# Nanobody variants against the Spiroplasma ribonuclease P protein component

Target, the ribonuclease P protein component from Spiroplasma: MKKKYRLLKNYQFEKLIVNGKYVSNQEFFIYYFYRNDKGTIRVGISVPKKRVNKAFIRNKIKRQIKHMLNDVKKEWSIDIVVMVKKNYLNNDYNTNKISLLNLLKKVSMKEENK

Starting nanobody, numbered sequentially along its chain: QLQLVESGGGLVQPGGSLRLSCEASGFNFEDAPMGWYRQAPGKQRELVAYIVPFYYTGKADSVKGRFTISRDNAKNTVYLQMNSLRPEDTAIYYCAKGTGGGFTPRTLYWGKGTPVTVSS

Co-folded model of the target and the binder:
Amino acid sequence: MKKKYRLLKNYQFEKLIVNGKYVSNQEFFIYYFYRNDKGTIRVGISVPKKRVNKAFIRNKIKRQIKHMLNDVKKEWSIDIVVMVKKNYLNNDYNTNKISLLNLLKKVSMKEENK
Amino acid sequence: QLQLVESGGGLVQPGGSLRLSCEASGFNFEDAPMGWYRQAPGKQRELVAYIVPFYYTGKADSVKGRFTISRDNAKNTVYLQMNSLRPEDTAIYYCAKGTGGGFTPRTLYWGKGTPVTVSS
């Protein structure tokens, strides 16, 4: 995932959490905010230290999620933060990918209905 | 039945401390953003602090260093520890639950509030 599609700072995360909307399932909690500009997706990934204490495992999960997000359209004026829940660790990659894409489809459908 | 029941408010002297509690029921507490707003007489409700799943927190500049928000998922309870209280902290304090539309007054589910008075 290219650097230009990433949320850069904790301030951007806090703004998103306070002002954005959210959806969740068993594996993910996603905060999102429709920007109404003609820009591209910006994505943050959070793997909480409290749930995954080993850094190399947290970094592996982040790499997996970045790879899953390659299948998401980039011409989408949205800010998202993907937060990993404990049940992510109980599933294989493909199960988690299906879970993530289903949640983002829900986010896309909510945008179309507004 | 979704319910938010605040407690722990009261009268306290300046410099004192109070701990507010909000006991929640009727929803999946662990997945809900929770927080506190307050409303002083003649003013609009203002955000005090929030806590989301994964213990990410934020708070208003006016309470930084004095107030701490926490949650206990086993007890379905969110807390606001208020230290070094000042007369300008006098307000009705409302527990609030996120409903998926952001953490703003129009999209929150509200408790009934608990009054806090800070005076000599």
């Amino acid at each position: 995932m290219k650097k230009k599609y990433r949320l850069l700072k904790n301030y951007q995360f806090e703004k998103l959490i306070v002002n954005g909307k959210y959806v969740s399932n068993q594996e993910f909690f996603i905060y999102y905010f429709y920007r109404n500009d003609k820009g591209t997706i910006r994505v943050g990934i959070s793997v909480p230290k409290k749930r995954v204490n080993k850094a190399f495992i947290r970094n592996k999960i982040k790499r997996q999620i970045k790879h899953m997000l390659n299948d998401v359209k980039k011409e989408w004026s949205i800010d998202i933060v993907v937060m990993v829940k404990k049940n992510y660790l109980n599933n294989d990659y493909n199960t988690n990918k299906i879970s993530l894409l289903n949640l983002l489809k829900k986010v896309s459908m909510k945008e179309e209905n507004k | 039945q979704l319910q938010l029941v605040e407690s722990g408010g009261g009268l306290v002297q300046p410099g004192g401390s109070l701990r507010l509690s909000c006991e929640a029921s009727g929803f999946n507490f662990e997945d809900a953003p929770m927080g506190w707003y307050r409303q002083a007489p003649g003013k609009q409700r203002e955000l005090v602090a929030y806590i989301v799943p994964f213990y990410y927190t934020g708070k208003a500049d006016s309470v930084k260093g004095r107030f701490t928000i926490s949650r206990d998922n086993a007890k379905n309870t969110v807390y606001l520890q208020m230290n070094s209280l000042r007369p300008e902290d006098t307000a009705i304090y409302y527990c609030a639950k996120g409903t998926g539309g952001g953490f703003t007054p129009r999209t929150l589910y509200w408790g009934k509030g608990t009054p806090v008075t800070v005076s000599s």

All structures and effects on binding described here are computed predictions, not laboratory measurements.

Step 1. With P33W+T104F, the modelled interface deteriorates. In the starting binder, CDR1 Pro33 rests against target Tyr22 and Phe29, while CDR3 Thr104 only grazes target Val18 and Asn19. The variant cannot be placed reliably on the target, and the effects of the two bulky replacements cannot be separated.

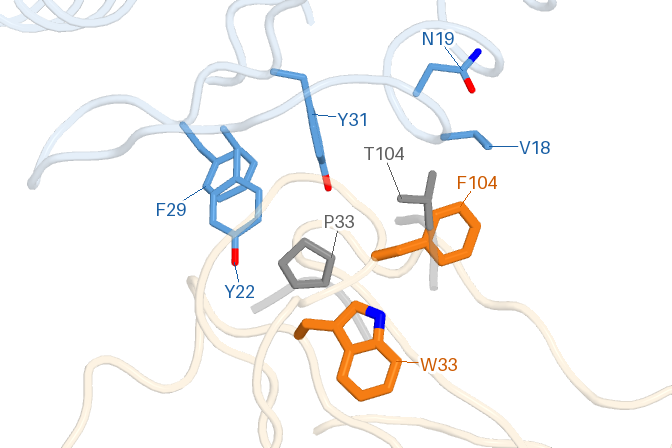
P33W+T104F near target Val18, Asn19, Tyr22 and Phe29, with old side chains gray, new ones orange and target residues blue. Here and below, any dashes link polar atoms that lie close in one sampled model; the text goes by what most predictions agree on, which may be fewer bonds.

Step 2. P33Q alone is predicted to destabilize the complex. No dependable binding geometry emerges, but the aromatic faces of target Tyr22 and Phe29 probably suit the compact proline ring better than a flexible, polar glutamine.

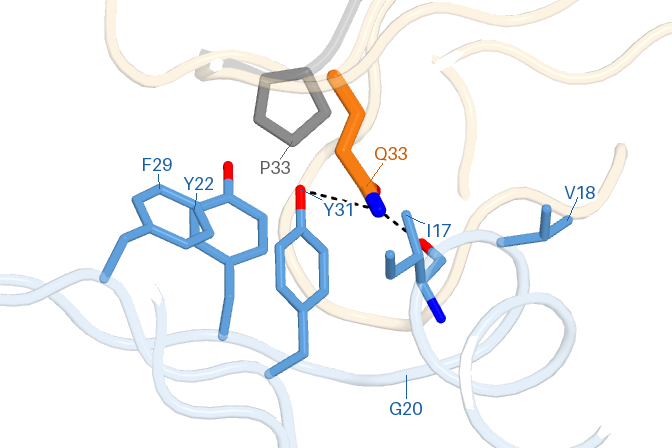
P33Q beside target Tyr22, Phe29 and Tyr31.

Step 3. The P33K+G100L variant is expected to be a weaker binder. It puts a charge where proline meets the target's aromatic rings and adds bulk at CDR3 Gly100, whose backbone hydrogen-bonds to that of target Tyr22. Either could be costly, and the new contacts are uncertain.

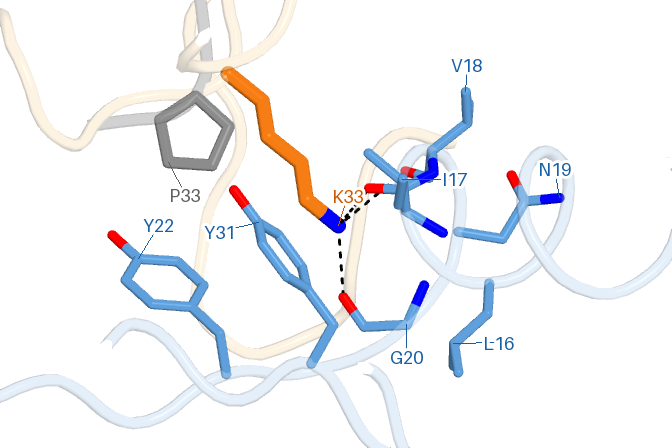
P33K with target Ile17, Tyr22 and Tyr31.

Step 4. With V52I+G102Q, the modelled interaction gets weaker. CDR2 Val52 lies against target Ile17 and Tyr31, and CDR3 Gly102 shares a backbone hydrogen bond with target Gly20. Larger side chains may crowd these sites, though there is no trustworthy structure to show it.

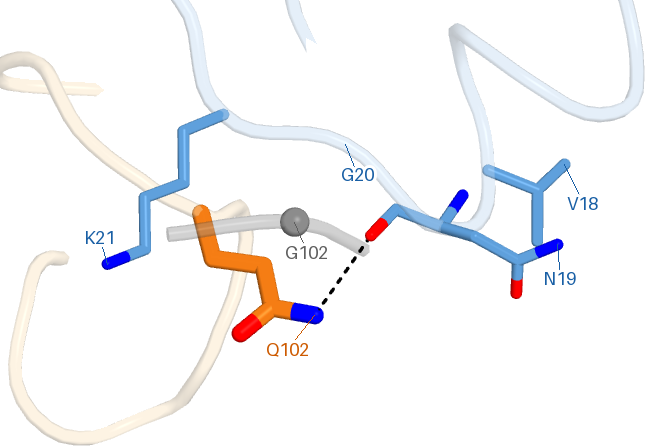
G102Q near target Val18, Asn19, Gly20 and Lys21.

Step 5. Y50I+G100P is predicted to stabilize the complex and replaces the start as the running best. In CDR2, Ile50 keeps tyrosine's contact with target Ile17 but leaves target Val18, which the binder's framework Leu47 now touches. Pro100 retains the backbone bond to target Tyr22 and adds packing against it. Binder Tyr56 gains a hydrogen bond to target Ser46, while binder Gly98, Gly102 and Phe103 lose their backbone bonds to the target. A better nonpolar fit may outweigh those losses, but this step isolates neither replacement.

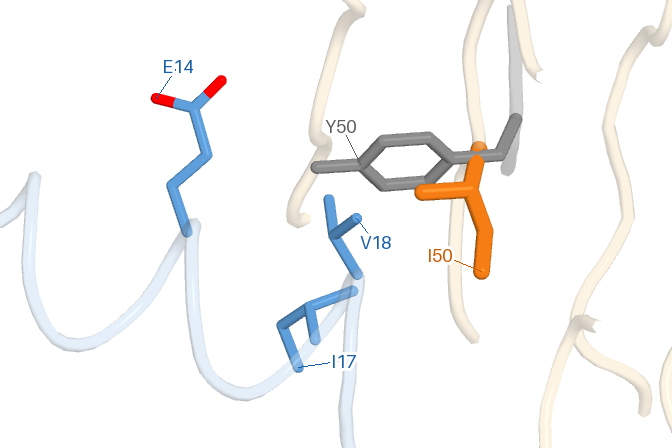
Y50I with target Glu14, Ile17 and Val18.

Step 6. The modelled interface deteriorates with V52M+P100L. Binder Val52 contacts target Ile17, Tyr31 and Met83, whereas the longer methionine keeps only Tyr31. Leu100 loses the backbone bond to target Tyr22 and scarcely reaches it, and binder Phe54 comes away from target Val84 and Lys85.

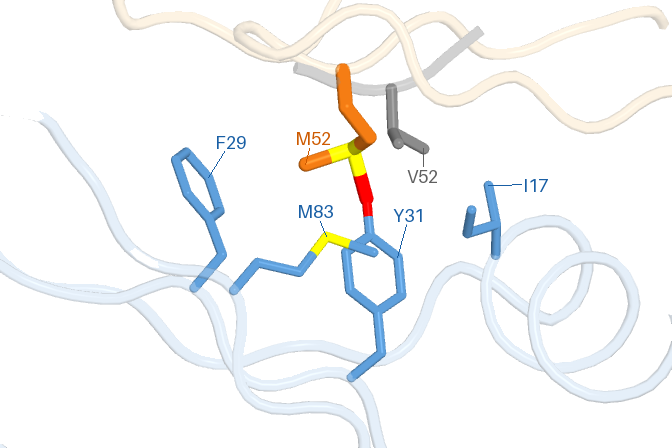
V52M among target Ile17, Phe29, Tyr31 and Met83.

Step 7. G58W+P100L makes the modelled interaction weaker. In CDR2, Trp58 covers target Glu14 and Val18, which glycine hardly reaches, but binder Leu47 loses Val18 and binder Lys59 loses its backbone hydrogen bond to Glu14. Leu100 touches target Tyr22 without the backbone bond. The added nonpolar surface apparently does not repay these losses.

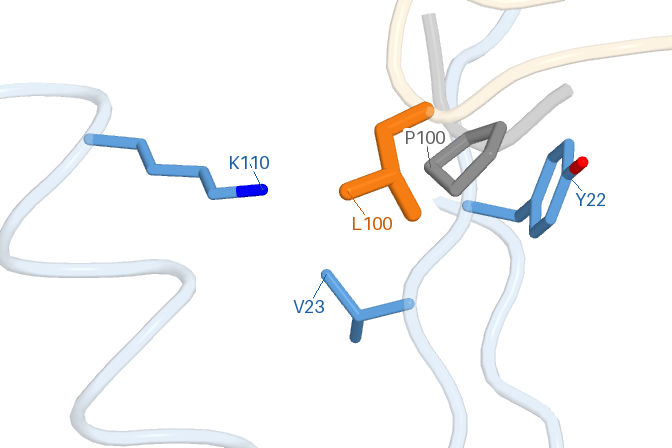
P100L near target Tyr22, Val23 and Lys110.

Step 8. The K59V+F103Y variant is expected to be a much weaker binder. In the running best, CDR2 Lys59 bonds through its backbone to target Glu14, and CDR3 Phe103 just brushes target Gly20. The variant has no reliable placement, and these modest contacts do not explain so large a drop.

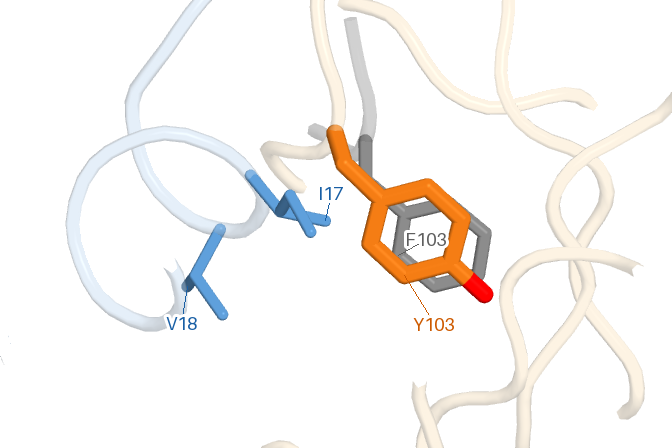
F103Y beside target Ile17 and Val18.

Step 9. P100T is predicted to destabilize the complex. Threonine gives up both the packing and the backbone bond with target Tyr22, only skimming that residue and target Lys21 and Lys110. Its branched side chain may favor a loop shape that pairs poorly with the target strand.

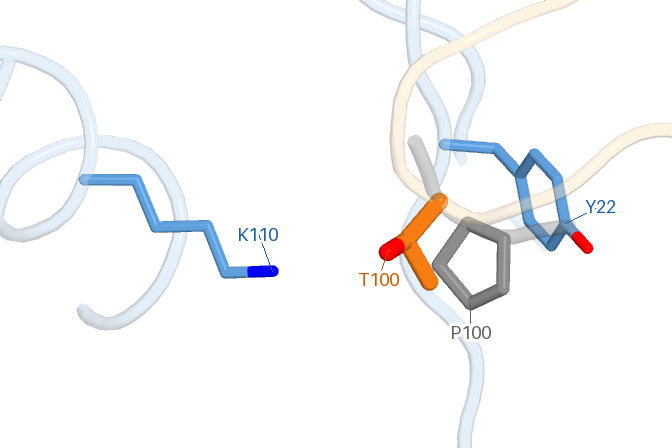
P100T with target Tyr22 and Lys110.

Step 10. With P53L+G58R, the modelled interface improves, and both CDR2 replacements carry forward. Leu53 keeps proline's contact with target Phe29 and extends to target Lys85. Arg58 lies along target Glu14 and forms a salt bridge that glycine cannot offer. Binder Tyr55 gains a hydrogen bond to the backbone of target Ser46, while binder Phe54 leaves target Phe29 and Met83. Longer reach and charge pairing could both contribute.

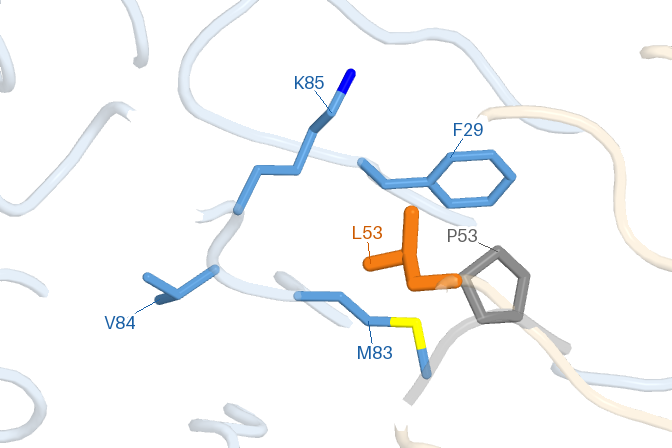
P53L near target Phe29, Met83 and Lys85.

Step 11. F54D makes the modelled interaction stronger and joins the running best. The CDR2 phenylalanine leans on target Pro48 and Arg51, and aspartate trades that packing for a salt bridge with Arg51. This basic target loop seems to reward an opposite charge more than a large hydrophobic ring.

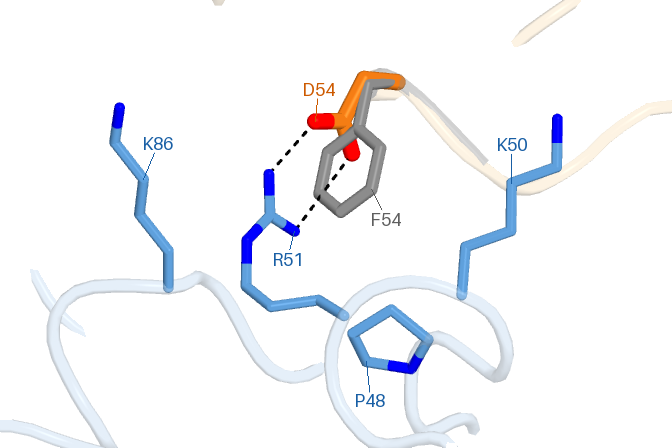
F54D with target Pro48, Lys50, Arg51 and Lys86.

Step 12. The modelled interface deteriorates sharply with I50W+L53W. Trp50 contacts target Ile17 and Val18, where isoleucine by now only grazes Ile17. Trp53 keeps target Phe29 and Met83 and exchanges Lys85 for Tyr31. However, binder Pro33 and Val52 lose Phe29, and binder Leu47 loses Val18, suggesting that the large rings displace useful neighbors.

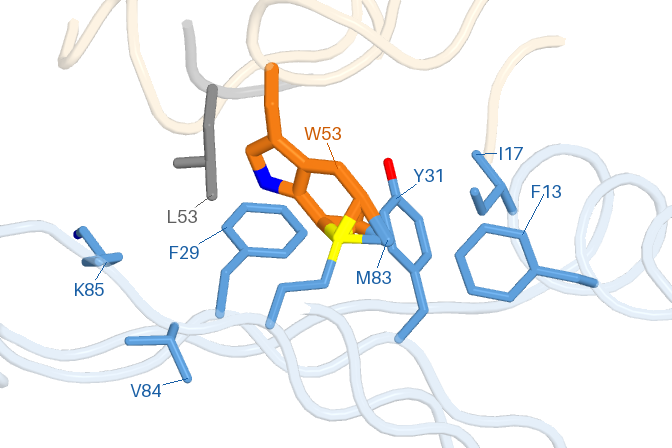
L53W among target Phe29, Tyr31, Met83 and Lys85.

Step 13. I50Y, which restores the starting residue, is expected to give a weaker binder. Tyrosine makes fuller contact with target Ile17 and Val18, but binder Leu47 again loses Val18, as it does alongside Trp50. A smaller side chain here probably leaves room for that framework contact.

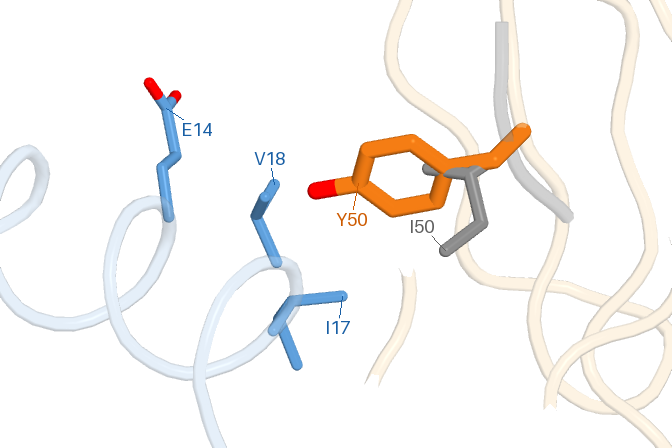
I50Y beside target Glu14, Ile17 and Val18.

Step 14. With F103L, the modelled interaction gets weaker. In the running best, Phe103 now both packs against target Val18 and bonds to its backbone, and leucine does the same. Binder Thr104 loses target Asn19, but the contacts give no clear reason to prefer phenylalanine.

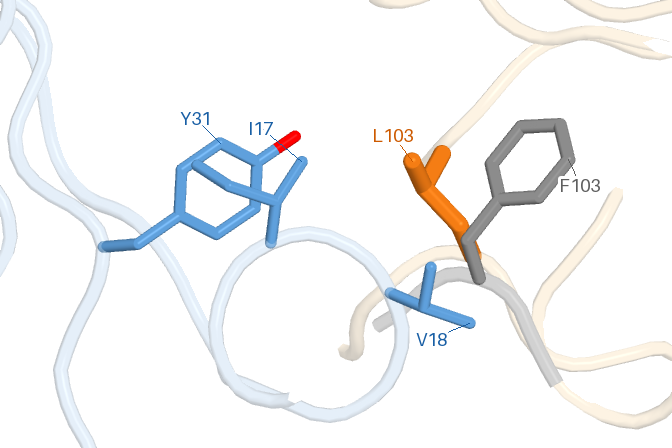
F103L near target Ile17, Val18 and Tyr31.

Step 15. P100G leaves the modelled interface about the same, and Pro100 stays. Glycine gives up packing against target Tyr22 but keeps the backbone pairing, and both it and binder Gly98 add a hydrogen bond to that residue, which may compensate. Binder Thr104 loses target Asn19 here too, so that contact seems dispensable.

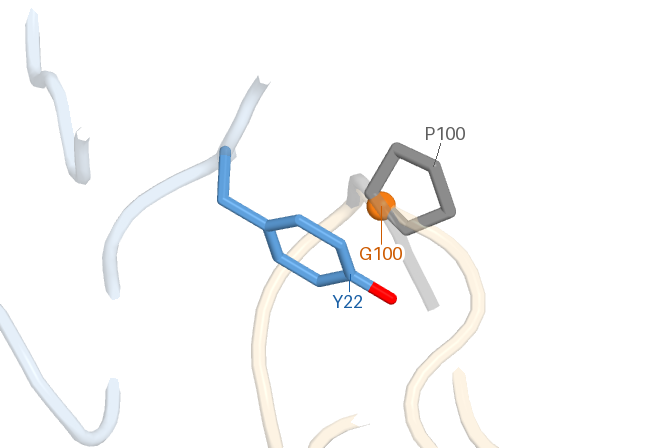
P100G with target Tyr22.

Step 16. D54Y+G102Y is predicted to destabilize the complex greatly. Tyr54 replaces the salt bridge to target Arg51 with a hydrogen bond and packing against Arg51 and Pro48. Tyr102 engages target Lys21, whereas glycine only skirts the surface nearby. Binder Tyr55 also loses packing with target Ser46 and Val47, as does binder Arg58 with target Glu14. The missing charge pair is a plausible cause, though Tyr102 may share the blame.

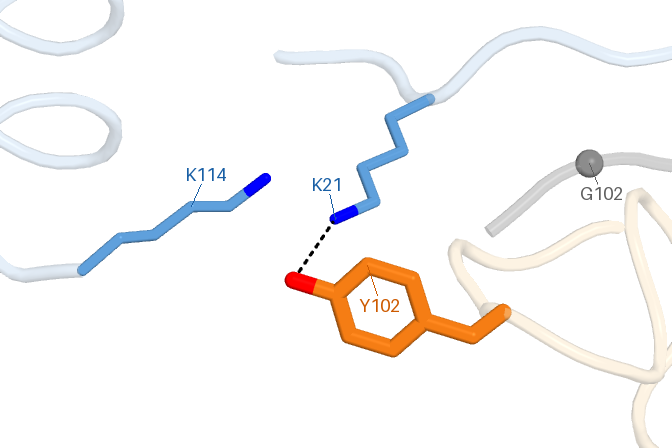
G102Y near target Lys21 and Lys114, with the old binder laid onto the new pose.

Step 17. With Y55R+R58Y, the modelled interface deteriorates. CDR2 Tyr55 hydrogen-bonds to the backbones of target Ser46 and Val84 and nestles against Ser46, Val47, Pro48 and Met83, but arginine merely brushes Pro48. Tyr58 abandons the salt bridge with target Glu14 for contact with target Val18, which binder Phe103 loses. Either replacement could account for the decline.

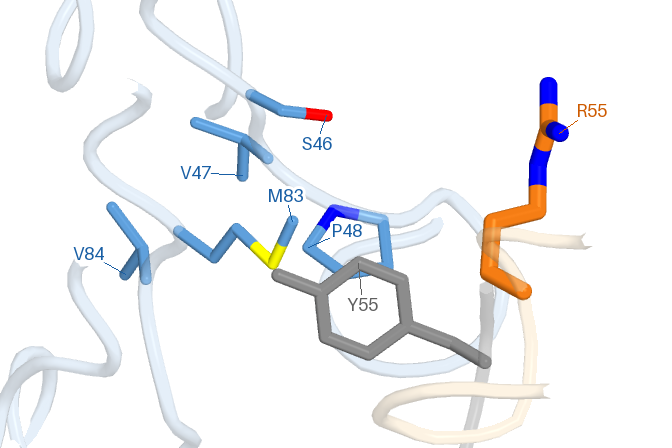
Y55R among target Ser46, Val47, Pro48, Met83 and Val84.

The overall best is the design from step 11, which carries Y50I+P53L+F54D+G58R+G100P. Its interface is modelled with confidence, and it is expected to be a much stronger binder than the start.

Final nanobody: QLQLVESGGGLVQPGGSLRLSCEASGFNFEDAPMGWYRQAPGKQRELVAIIVLDYYTRKADSVKGRFTISRDNAKNTVYLQMNSLRPEDTAIYYCAKGTPGGFTPRTLYWGKGTPVTVSS

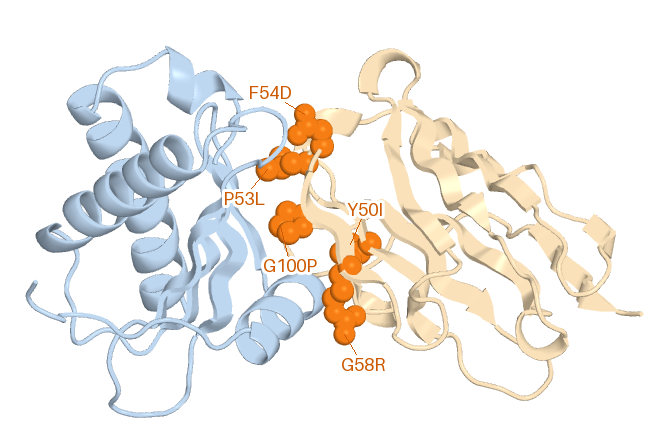
The final complex, with the target pale blue, the binder pale orange and side chains that differ from the start as orange spheres.

The predictions favor a nonpolar center built from side chains of moderate size. Binder Pro33, Val52 and Leu53 share the target surface formed by Tyr22, Phe29, Tyr31 and Met83. Binder Tyr56 covers target Phe13, Ile17 and Met83, while binder Tyr55 combines ring packing with hydrogen bonds to the target backbone. Isoleucine is preferred to tyrosine at binder position 50, probably because it lets Leu47 reach target Val18.

Around that center, the predictions favor complementary charges: binder Asp54 with target Arg51, binder Arg58 with target Glu14, and binder Asp31 with target Lys85. Only the first is supported by a replacement made alone. In CDR3, they favor proline or glycine at position 100, both of which pair with the backbone of target Tyr22, and phenylalanine at 103 against target Val18.

The single replacements to avoid are P33Q, I50Y, P100T and F103L. Variants with added bulk at binder positions 52 or 102, tryptophan at 33, 50, 53 or 58, arginine at 55, or leucine at 100 are also predicted to bind more weakly, although each carries a second replacement.